Biochemist: The target is the HTH-type transcriptional regulator BetI from Ruegeria: MPKLGMEPIRRDAIVKATIAELGVQKSLDVTVSQIAKRAGMSSALAHHYFGGKEQIFLAAMRRILSDFGAEARVQLSSAKPDERAQAIIRACFAPSCFTPDVIAAWMTFYVLAQTNDDALRLWQIYQSRIRSNLIHALRPLMRDPTKAAEDMIALIDGLYIHAALNAPQEPQLAVNHALRVMSVFLEAEK

The starting minibinder is: MENFTEEEYMELLDELYYEALELYQKALEEFESEDFEKILKKFKEVLKKKEIVGKAYDKRFKDQ

Here is the predicted structure of the unmutated complex.
């Protein structure tokens, strides 16, 4: 019988275990039983909290998106107005968000979003947010912030794919790559 | 809105930006609730307002 206040603790444990298990297996074939075992609970209890595997994956996706949002807020809080786009880029590759487990989870979420409408909606909400953030940051700095924002989003996605498929690289190398491309956009749009 | 200074436009765009961030977070939290569709609608409306205000700013301070 769960005690008062245990549900948030157990939901958090399942979400963390899901991301870790995705990092190990790199596959949608991860099972509720495997996740529950990693989280220190029975499969029956995990099903009680989330219903099924896809709901568990969606909860993990929401956690990753929420962590990106929180990291972006942190980076932006100390950014000069003309460096807000760089702060957003740094948030995307921050150590708290750009880990092997999270990168693997993203690859799995791209596959899931092709066949699961809720996953696609979460991805679209995320895309709308990052697009809006980058346009806002770039608007005072260039004539066409929309094109630059869209190009940077595509680059960021590509850098995540490369991190998943290539040899591990330091997050700062991905940041430096993205910032160099941003500098080209800023110079071209003076 | 057409009498806004450049700074006033930027302040309004900042307000819409922060409102959109709050609605984004709320949409994630309420994703499985019956309130989700109302939150998503407000999120899209704020983003549309931000786009309209941004285009007005661009037209006034960037177009020839």
């Amino acid at each position: 019988m769960p005690k008062l206040g245990m549900e948030p603790i157990r939901r958090d444990a399942i979400v963390k275990a899901t991301i870790a298990e995705l990092g190990v297996q790199k596959s949608l074939d991860v099972t509720v039983s495997q996740i529950a075992k990693r989280a220190g609970m029975s499969s029956a209890l995990a099903h009680h909290y989330f219903g099924g595997k896809e709901q568990i994956f969606l909860a993990a996706m929401r956690r990753i998106l929420s962590d990106f949002g929180a990291e972006a807020r942190v980076q932006l809080s100390s950014a000069k107005p003309d460096e807000r786009a760089q702060a957003i880029i740094r948030a995307c590759f921050a150590p708290s968000c750009f880990t092997p487990d999270v990168i693997a989870a993203w690859m799995t979420f791209y596959v899931l979003a092709q066949t699961n409408d809720d996953a696609l909606r979460l991805w679209q909400i995320y895309q709308s947010r990052i697009r809006s953030n980058l346009i806002h940051a770039l608007r005072p700095l260039m004539r066409d912030p929309t094109k630059a924002a869209e190009d940077m989003i595509a680059l960021i996605d590509g850098l995540y794919i490369h991190a998943a498929l290539n040899a591990p690289q330091e997050p700062q190398l991905a940041v430096n790559h993205a910032l160099r491309v941003m500098s080209v956009f800023l110079e071209a749009e003076k | 809105m057409e009498n806004f200074t450049e700074e006033e436009y930027m302040e309004l765009l900042d307000e819409l930006y922060y409102e959109a961030l709050e609605l984004y977070q709320k949409a994630l939290e309420e994703f499985e609730s019956e309130d989700f569709e109302k939150i998503l609608k407000k999120f899209k409306e704020v983003l549309k307002k931000k786009e309209i205000v941004g285009k007005a700013y661009d037209k006034r301070f960037k177009d020839q």

Structural biologist: Every structure and outcome we discuss is a computed prediction, with no laboratory measurement behind it.

Biochemist: The first round is Leu21Ala, in the binder's first helix. What does it do?

Structural biologist: Leu21 rests against the target's Arg129. The change is predicted to be highly damaging, and the binder can no longer be placed reliably. Alanine is probably too small and featureless to engage that arginine.

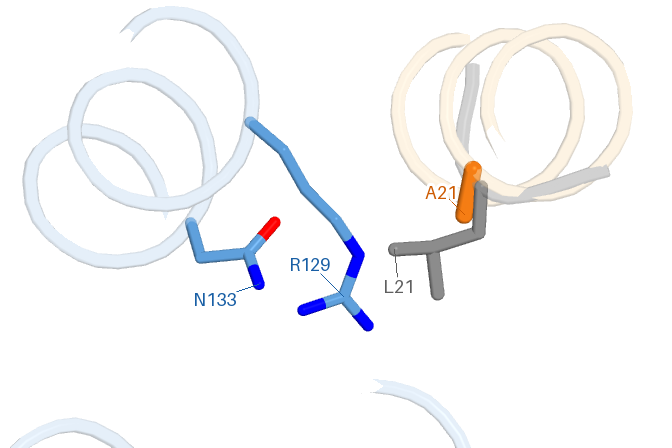
Leu21Ala is laid onto the earlier pose near the target's Arg129 and Asn133, with the old side chain gray, the new one orange and target residues blue. Throughout, dashed lines are the polar contacts of just the one model drawn; the text follows the consensus of the predictions, so the two can differ.

Biochemist: What about Tyr57Gln, in the second helix?

Structural biologist: Tyr57 lies against the target's Arg139. Predicted affinity falls far below that of the starting design, again without a dependable pose. An aromatic ring offers arginine a broad, flat surface, which glutamine presumably cannot replace.

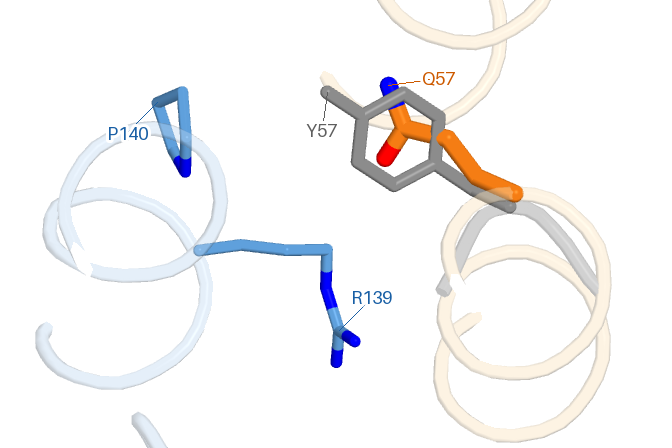
Tyr57Gln is laid onto the earlier pose beside the target's Arg139 and Pro140.

Biochemist: Next is Ala20Glu, in the first helix. Does the alanine touch anything?

Structural biologist: Nothing consistently. The variant comes out far ahead in the prediction and becomes the current lead. Glu20 forms a salt bridge with the target's Arg129 and a hydrogen bond to its Ser132, while the binder's Tyr17 also engages Arg129. A longer, acidic side chain seems to reach polar partners that alanine leaves unused.

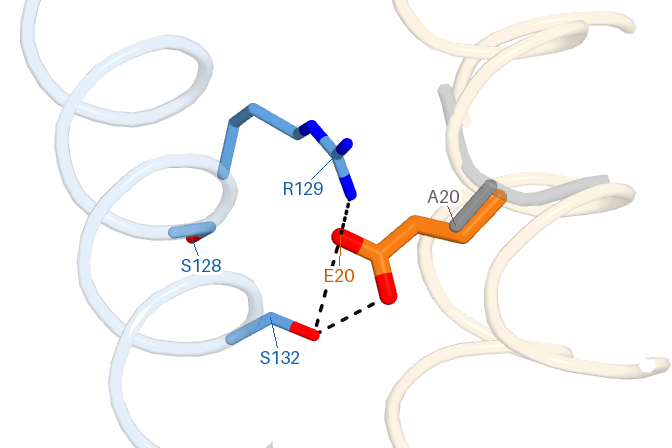
Ala20Glu is shown with the target's Ser128, Arg129 and Ser132.

Biochemist: With Glu20 in place, how does Leu13Met fare?

Structural biologist: Leu13, also in the first helix, only grazes the target's His136 and Arg139. Predicted affinity increases, so this is now the current lead. Met13 settles against His136, and the binder's Tyr18 meets the target's Arg73, although Tyr17 lets go of Arg129. Flexible methionine may fit this particular arrangement more snugly.

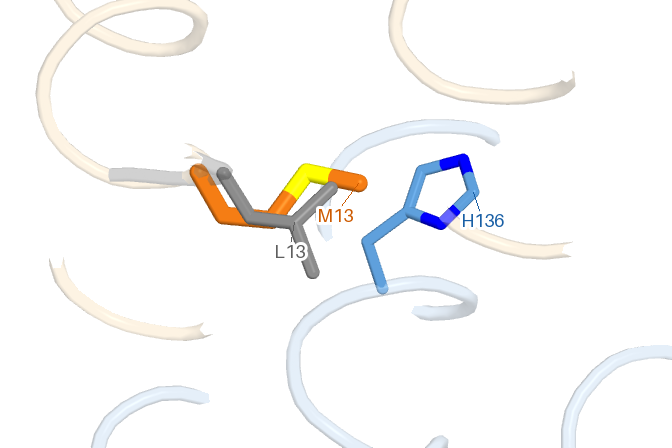
Leu13Met is shown by the target's His136, with the old binder laid onto the new pose.

Biochemist: Now Gln25Met, Phe36Tyr and Gly54Ala together. What do the old residues do?

Structural biologist: Gln25 hydrogen-bonds to the side chain and backbone of the target's Ser66. In the second helix, Phe36 touches the target's Arg121 and Ile125, and the Gly54 backbone hydrogen-bonds to its Arg139. The combination is a poorer predicted binder than the current lead. Met25 touches Ser66 and Gly69 without the hydrogen bonds, Tyr36 keeps only Ile125, and Ala54 merely leans on Arg139. Lost hydrogen bonds could be responsible, but no change can be singled out.

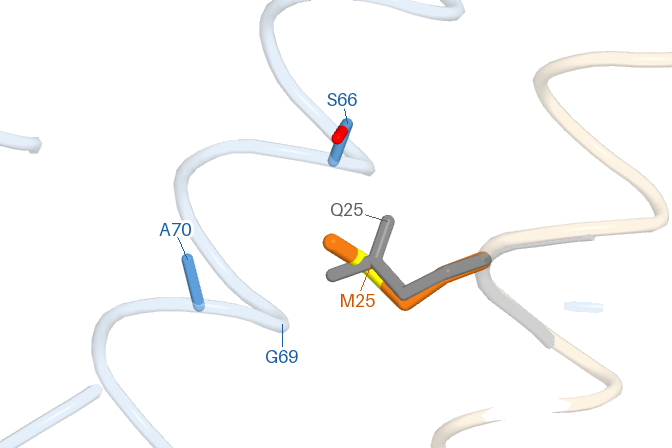
Gln25Met is shown with the target's Ser66, Gly69 and Ala70.

Biochemist: What happens with Tyr24Trp, in the first helix?

Structural biologist: Tyr24 sits among the target's Leu65, Gly69, Ile125 and Arg129 and hydrogen-bonds to the Leu65 backbone. With tryptophan, predicted affinity is lower. The larger ring keeps most of those neighbors and reaches the target's Tyr126, but the hydrogen bond disappears. Extra bulk apparently does not compensate for a well-placed hydroxyl.

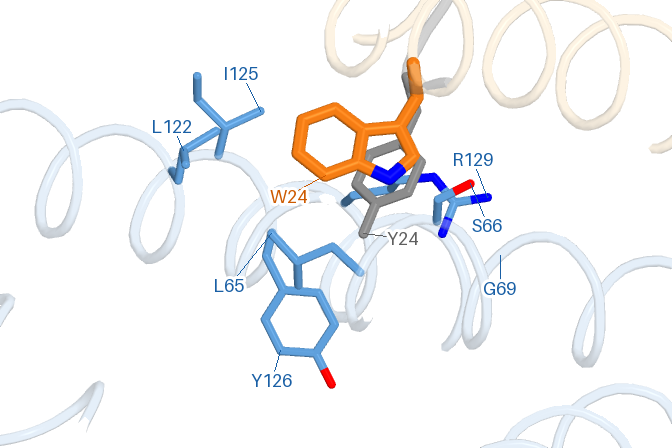
Tyr24Trp is shown among the target's Leu65, Ile125, Tyr126 and Arg129.

Biochemist: And Tyr24Leu, replacing that same ring and its bond to the target's Leu65?

Structural biologist: It comes out behind the current lead in the prediction. The binder shifts, and Leu24 lies against the target's Ser128 and Arg129, away from Leu65 and Ile125. Both replacements suggest that this site prefers tyrosine's combination of reach and hydrogen bonding.

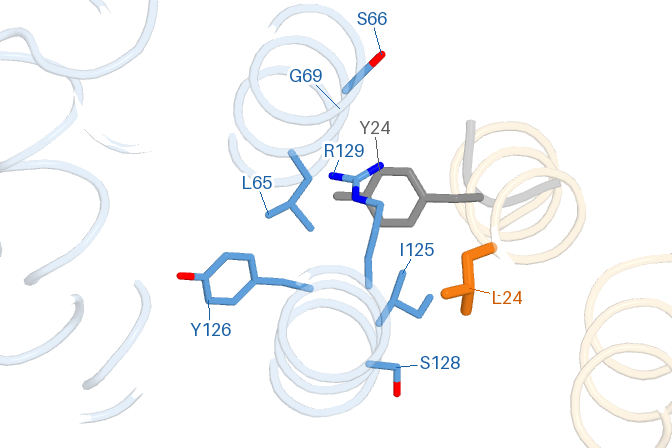
Tyr24Leu is shown with the target's Leu65, Ile125, Ser128 and Arg129.

Biochemist: One helical turn along, what does Leu28Gln do?

Structural biologist: Leu28 nestles against the target's Leu65 and Ser66, with a backbone hydrogen bond to its Arg62. Predicted affinity decreases sharply. Gln28 only skims Arg62, Leu65, Leu122 and Ile125 on the target. A polar amide is probably a poor match for this largely hydrophobic patch.

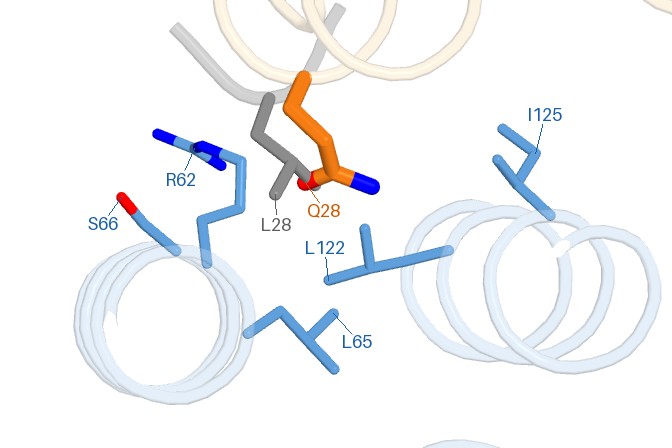
Leu28Gln is shown with the target's Arg62, Leu65, Ser66, Leu122 and Ile125.

Biochemist: How about Phe36Gln on its own?

Structural biologist: That replaces the ring lying against the target's Arg121 and Ile125, and the result is a much poorer predicted binder. Gln36 hydrogen-bonds to Arg121 but leaves Ile125. The nonpolar contact seems to be worth more than the new bond.

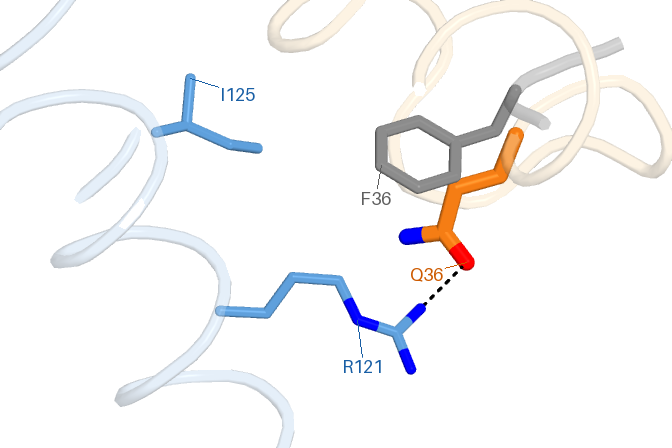
Phe36Gln is shown beside the target's Arg121 and Ile125.

Biochemist: What is the outcome of Glu20Pro?

Structural biologist: In the current lead, Glu20 rests against the target's Arg129. Proline is predicted to be severely damaging. It makes no lasting contact, and the binder moves. Besides removing the charge, it lacks the backbone NH that a helix needs, so it may distort the first helix.

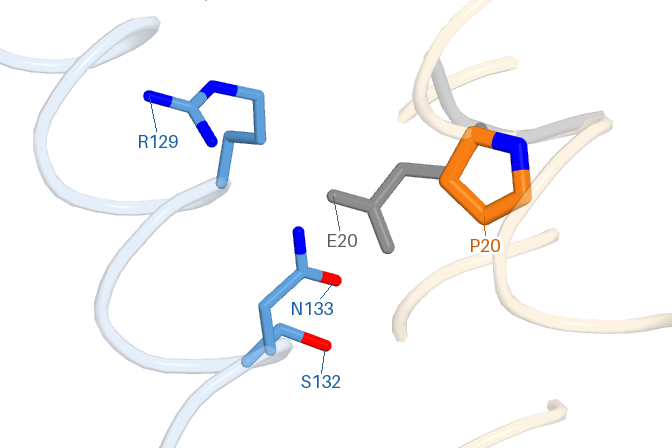
Glu20Pro is shown near the target's Arg129, Ser132 and Asn133.

Biochemist: Then comes Ala27Leu, in the same helix.

Structural biologist: Ala27 has no regular partner on the target. The change is predicted to be tolerated, with no clear gain, so the current lead stays. Leu27 reaches the target's Ile125, but elsewhere contacts are traded, and the binder's Asp14 loses its salt bridge to the target's Arg84. Gains and losses may cancel.

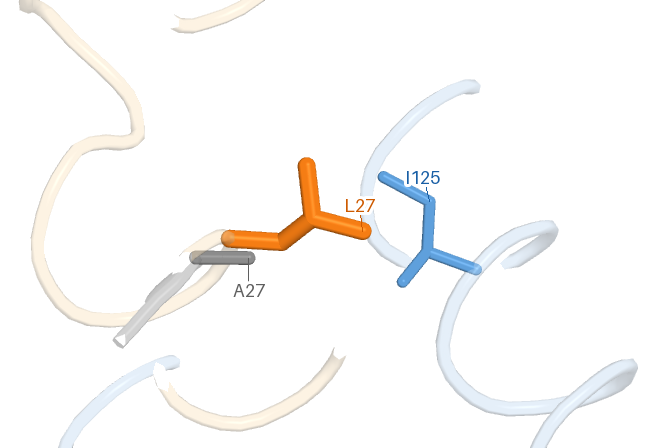
Ala27Leu is shown next to the target's Ile125.

Biochemist: What about Met10Tyr, Leu21Asp and Val53Ala in a single round?

Structural biologist: In the first helix, Met10 touches the target's Pro81 and Pro140, and Leu21 touches its Arg73 and Arg129. Val53, in the second helix, has no stable target contact. The set is predicted to be advantageous, and all three changes enter the current lead. Tyr10 keeps both prolines and adds the target's His136. Asp21 forms salt bridges with both arginines, Glu20 regains its bridge to Arg129, and Ala53 stays clear of the target.

Biochemist: How does that square with Leu21Ala?

Structural biologist: Leucine can press against the arginines and aspartate can pair with their charge, whereas alanine probably does neither well. Still, the gain belongs to the set, since none of these changes appears alone.

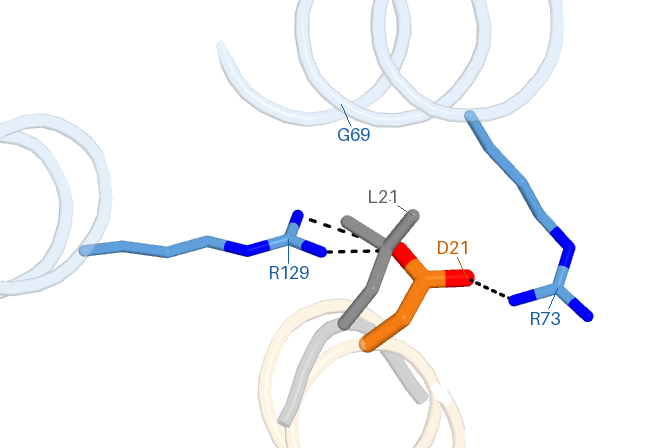
Leu21Asp is shown with the target's Gly69, Arg73 and Arg129.

Biochemist: What does Met13Leu do in this new background?

Structural biologist: Met13 lies against the target's His136. Predicted affinity is essentially unchanged on restoring leucine, and the current lead keeps methionine. Leu13 now makes the same contact, so methionine's earlier advantage seems to depend on its surroundings, perhaps on whether Tyr10 is nearby.

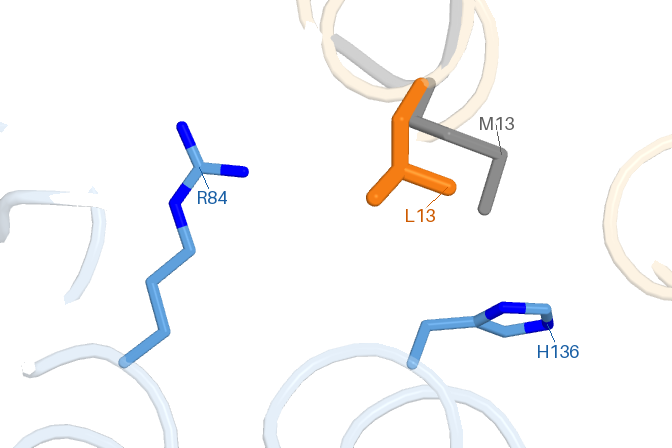
Met13Leu is shown with the target's Arg84 and His136.

Biochemist: Next, Asp14Trp, Glu20Val and Glu32Gln together. What are those acids touching?

Structural biologist: Asp14 pairs with the target's Arg84, and Glu20 pairs with its Arg129 and hydrogen-bonds to its Asn133. Glu32, in the loop between the binder's helices, just brushes the target's Gln55 and Arg62. The variant comes out far behind in the prediction. Trp14 lies against the target's Leu76 and Arg84, Val20 hardly reaches Arg129, and Gln32 hydrogen-bonds to the target's Gln55 and Asp118. The lost salt bridges are a plausible cause, though the individual effects cannot be separated.

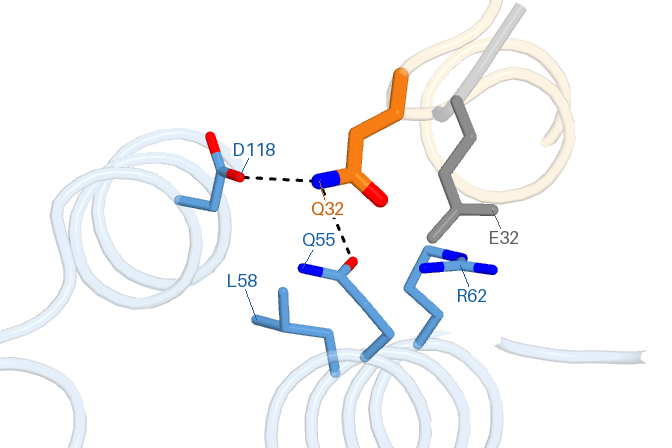
Glu32Gln is shown with the target's Gln55, Leu58, Arg62 and Asp118.

Biochemist: How does Lys62Arg compare, near the binder's C-terminus?

Structural biologist: Lys62 hydrogen-bonds to the target backbone at Arg139, Met142 and Arg143. The swap is predicted to be neutral, and lysine stays. The binder's new arginine keeps the bond to Arg139 and a contact with Arg143. Either long, basic side chain appears to serve here.

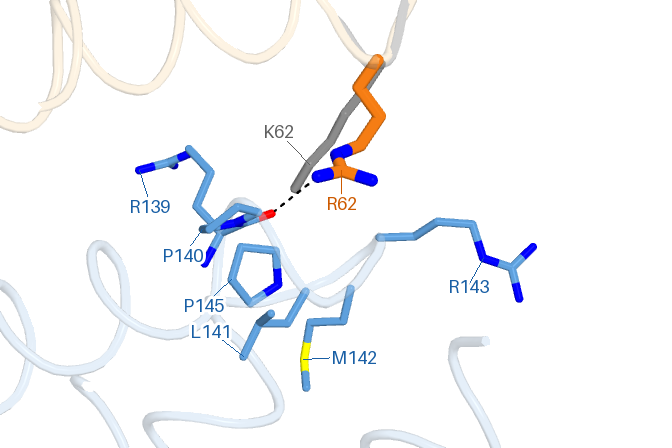
Lys62Arg is shown with the target's Arg139, Pro140, Met142 and Arg143.

Biochemist: And Asp14Pro with Tyr18Phe and Phe36Met?

Structural biologist: Asp14 has its salt bridge to the target's Arg84, Tyr18 lies against its Arg73, and Phe36 against its Ile125. Predicted affinity decreases relative to the current lead. Pro14 has no persistent contact, while Phe18 and Met36 only graze their partners. Each site loosens, and proline may strain the helix, so the cost cannot be assigned to one change.

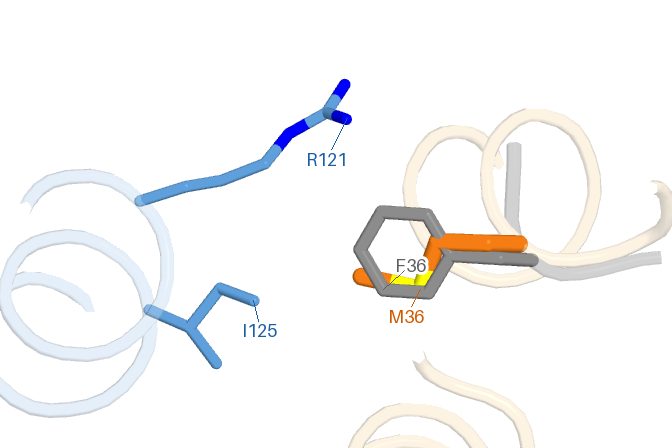
Phe36Met is shown beside the target's Arg121 and Ile125.

Biochemist: What about Glu37Gln, in the second helix?

Structural biologist: Glu37 forms a salt bridge with the target's Arg121. The change is tolerated in the prediction, coming out about level, and is not carried forward. Gln37 scarcely contacts the arginine, which suggests that this bridge contributes little.

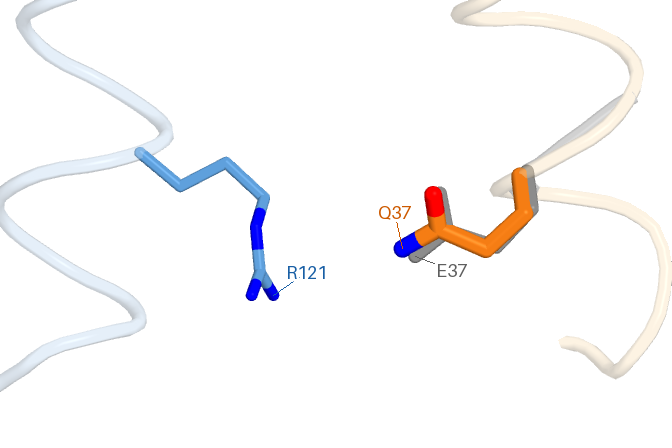
Glu37Gln is shown with the target's Arg121.

Biochemist: And Glu37Phe, replacing that same partner of the target's Arg121?

Structural biologist: Predicted affinity again stays about the same, so glutamate remains. Phe37 rests its ring against Arg121. With acid, amide and aromatic ring all comparable, this position looks permissive.

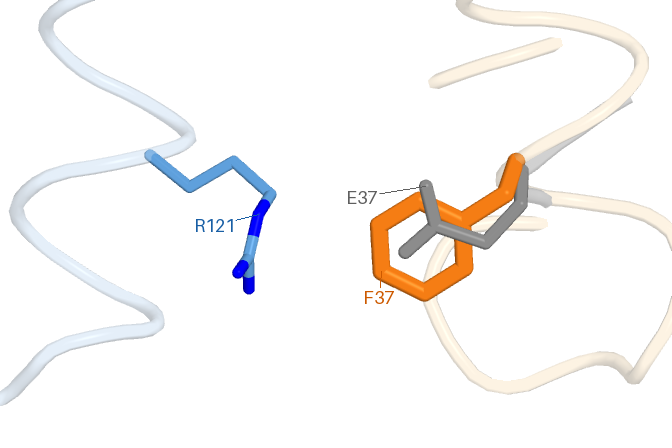
Glu37Phe is shown with the target's Arg121.

Biochemist: Which design is best overall?

Structural biologist: The one carrying Met10Tyr, Leu13Met, Ala20Glu, Leu21Asp and Val53Ala. It is a far better predicted binder than the starting design, and its interface is modelled with confidence.

Its sequence is: MENFTEEEYYELMDELYYEEDELYQKALEEFESEDFEKILKKFKEVLKKKEIAGKAYDKRFKDQ

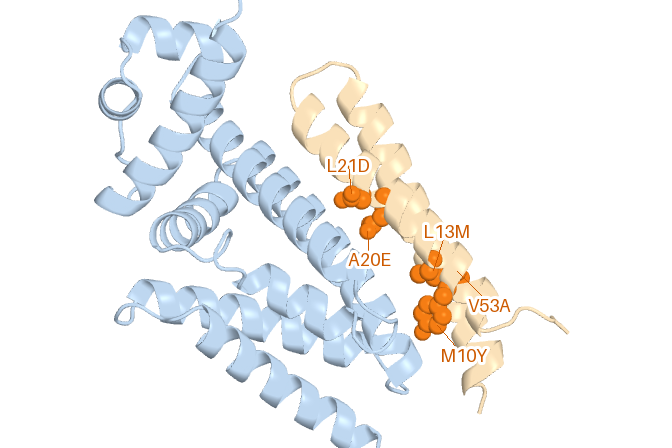
The final complex shows the target in pale blue and the binder in pale orange, with side chains that differ from the start as orange spheres.

Biochemist: So what does this target want from a binder?

Structural biologist: The predictions favor acidic side chains facing the target's Arg129, Arg73 and Arg84. The evidence is clearest for the binder's Glu20, while support for Asp21 and Asp14 comes from combined changes. They also favor hydrophobic cover around the target's Leu65 and Ile125, supplied by the binder's Leu28, Phe36 and Tyr24, the last with its hydrogen bond to the target backbone.

Toward the other end of the interface, they favor the binder's Tyr57 ring against the target's Arg139. The best design also covers the target's His136 with Tyr10 and Met13, although leucine does as well at 13 in that setting. Binder position 62 accepts lysine or arginine, and positions 27 and 37 leave room for variation.

The predictions argue against alanine at binder position 21, glutamine at 28, 36 or 57, tryptophan or leucine at 24, and proline in the middle of the first helix.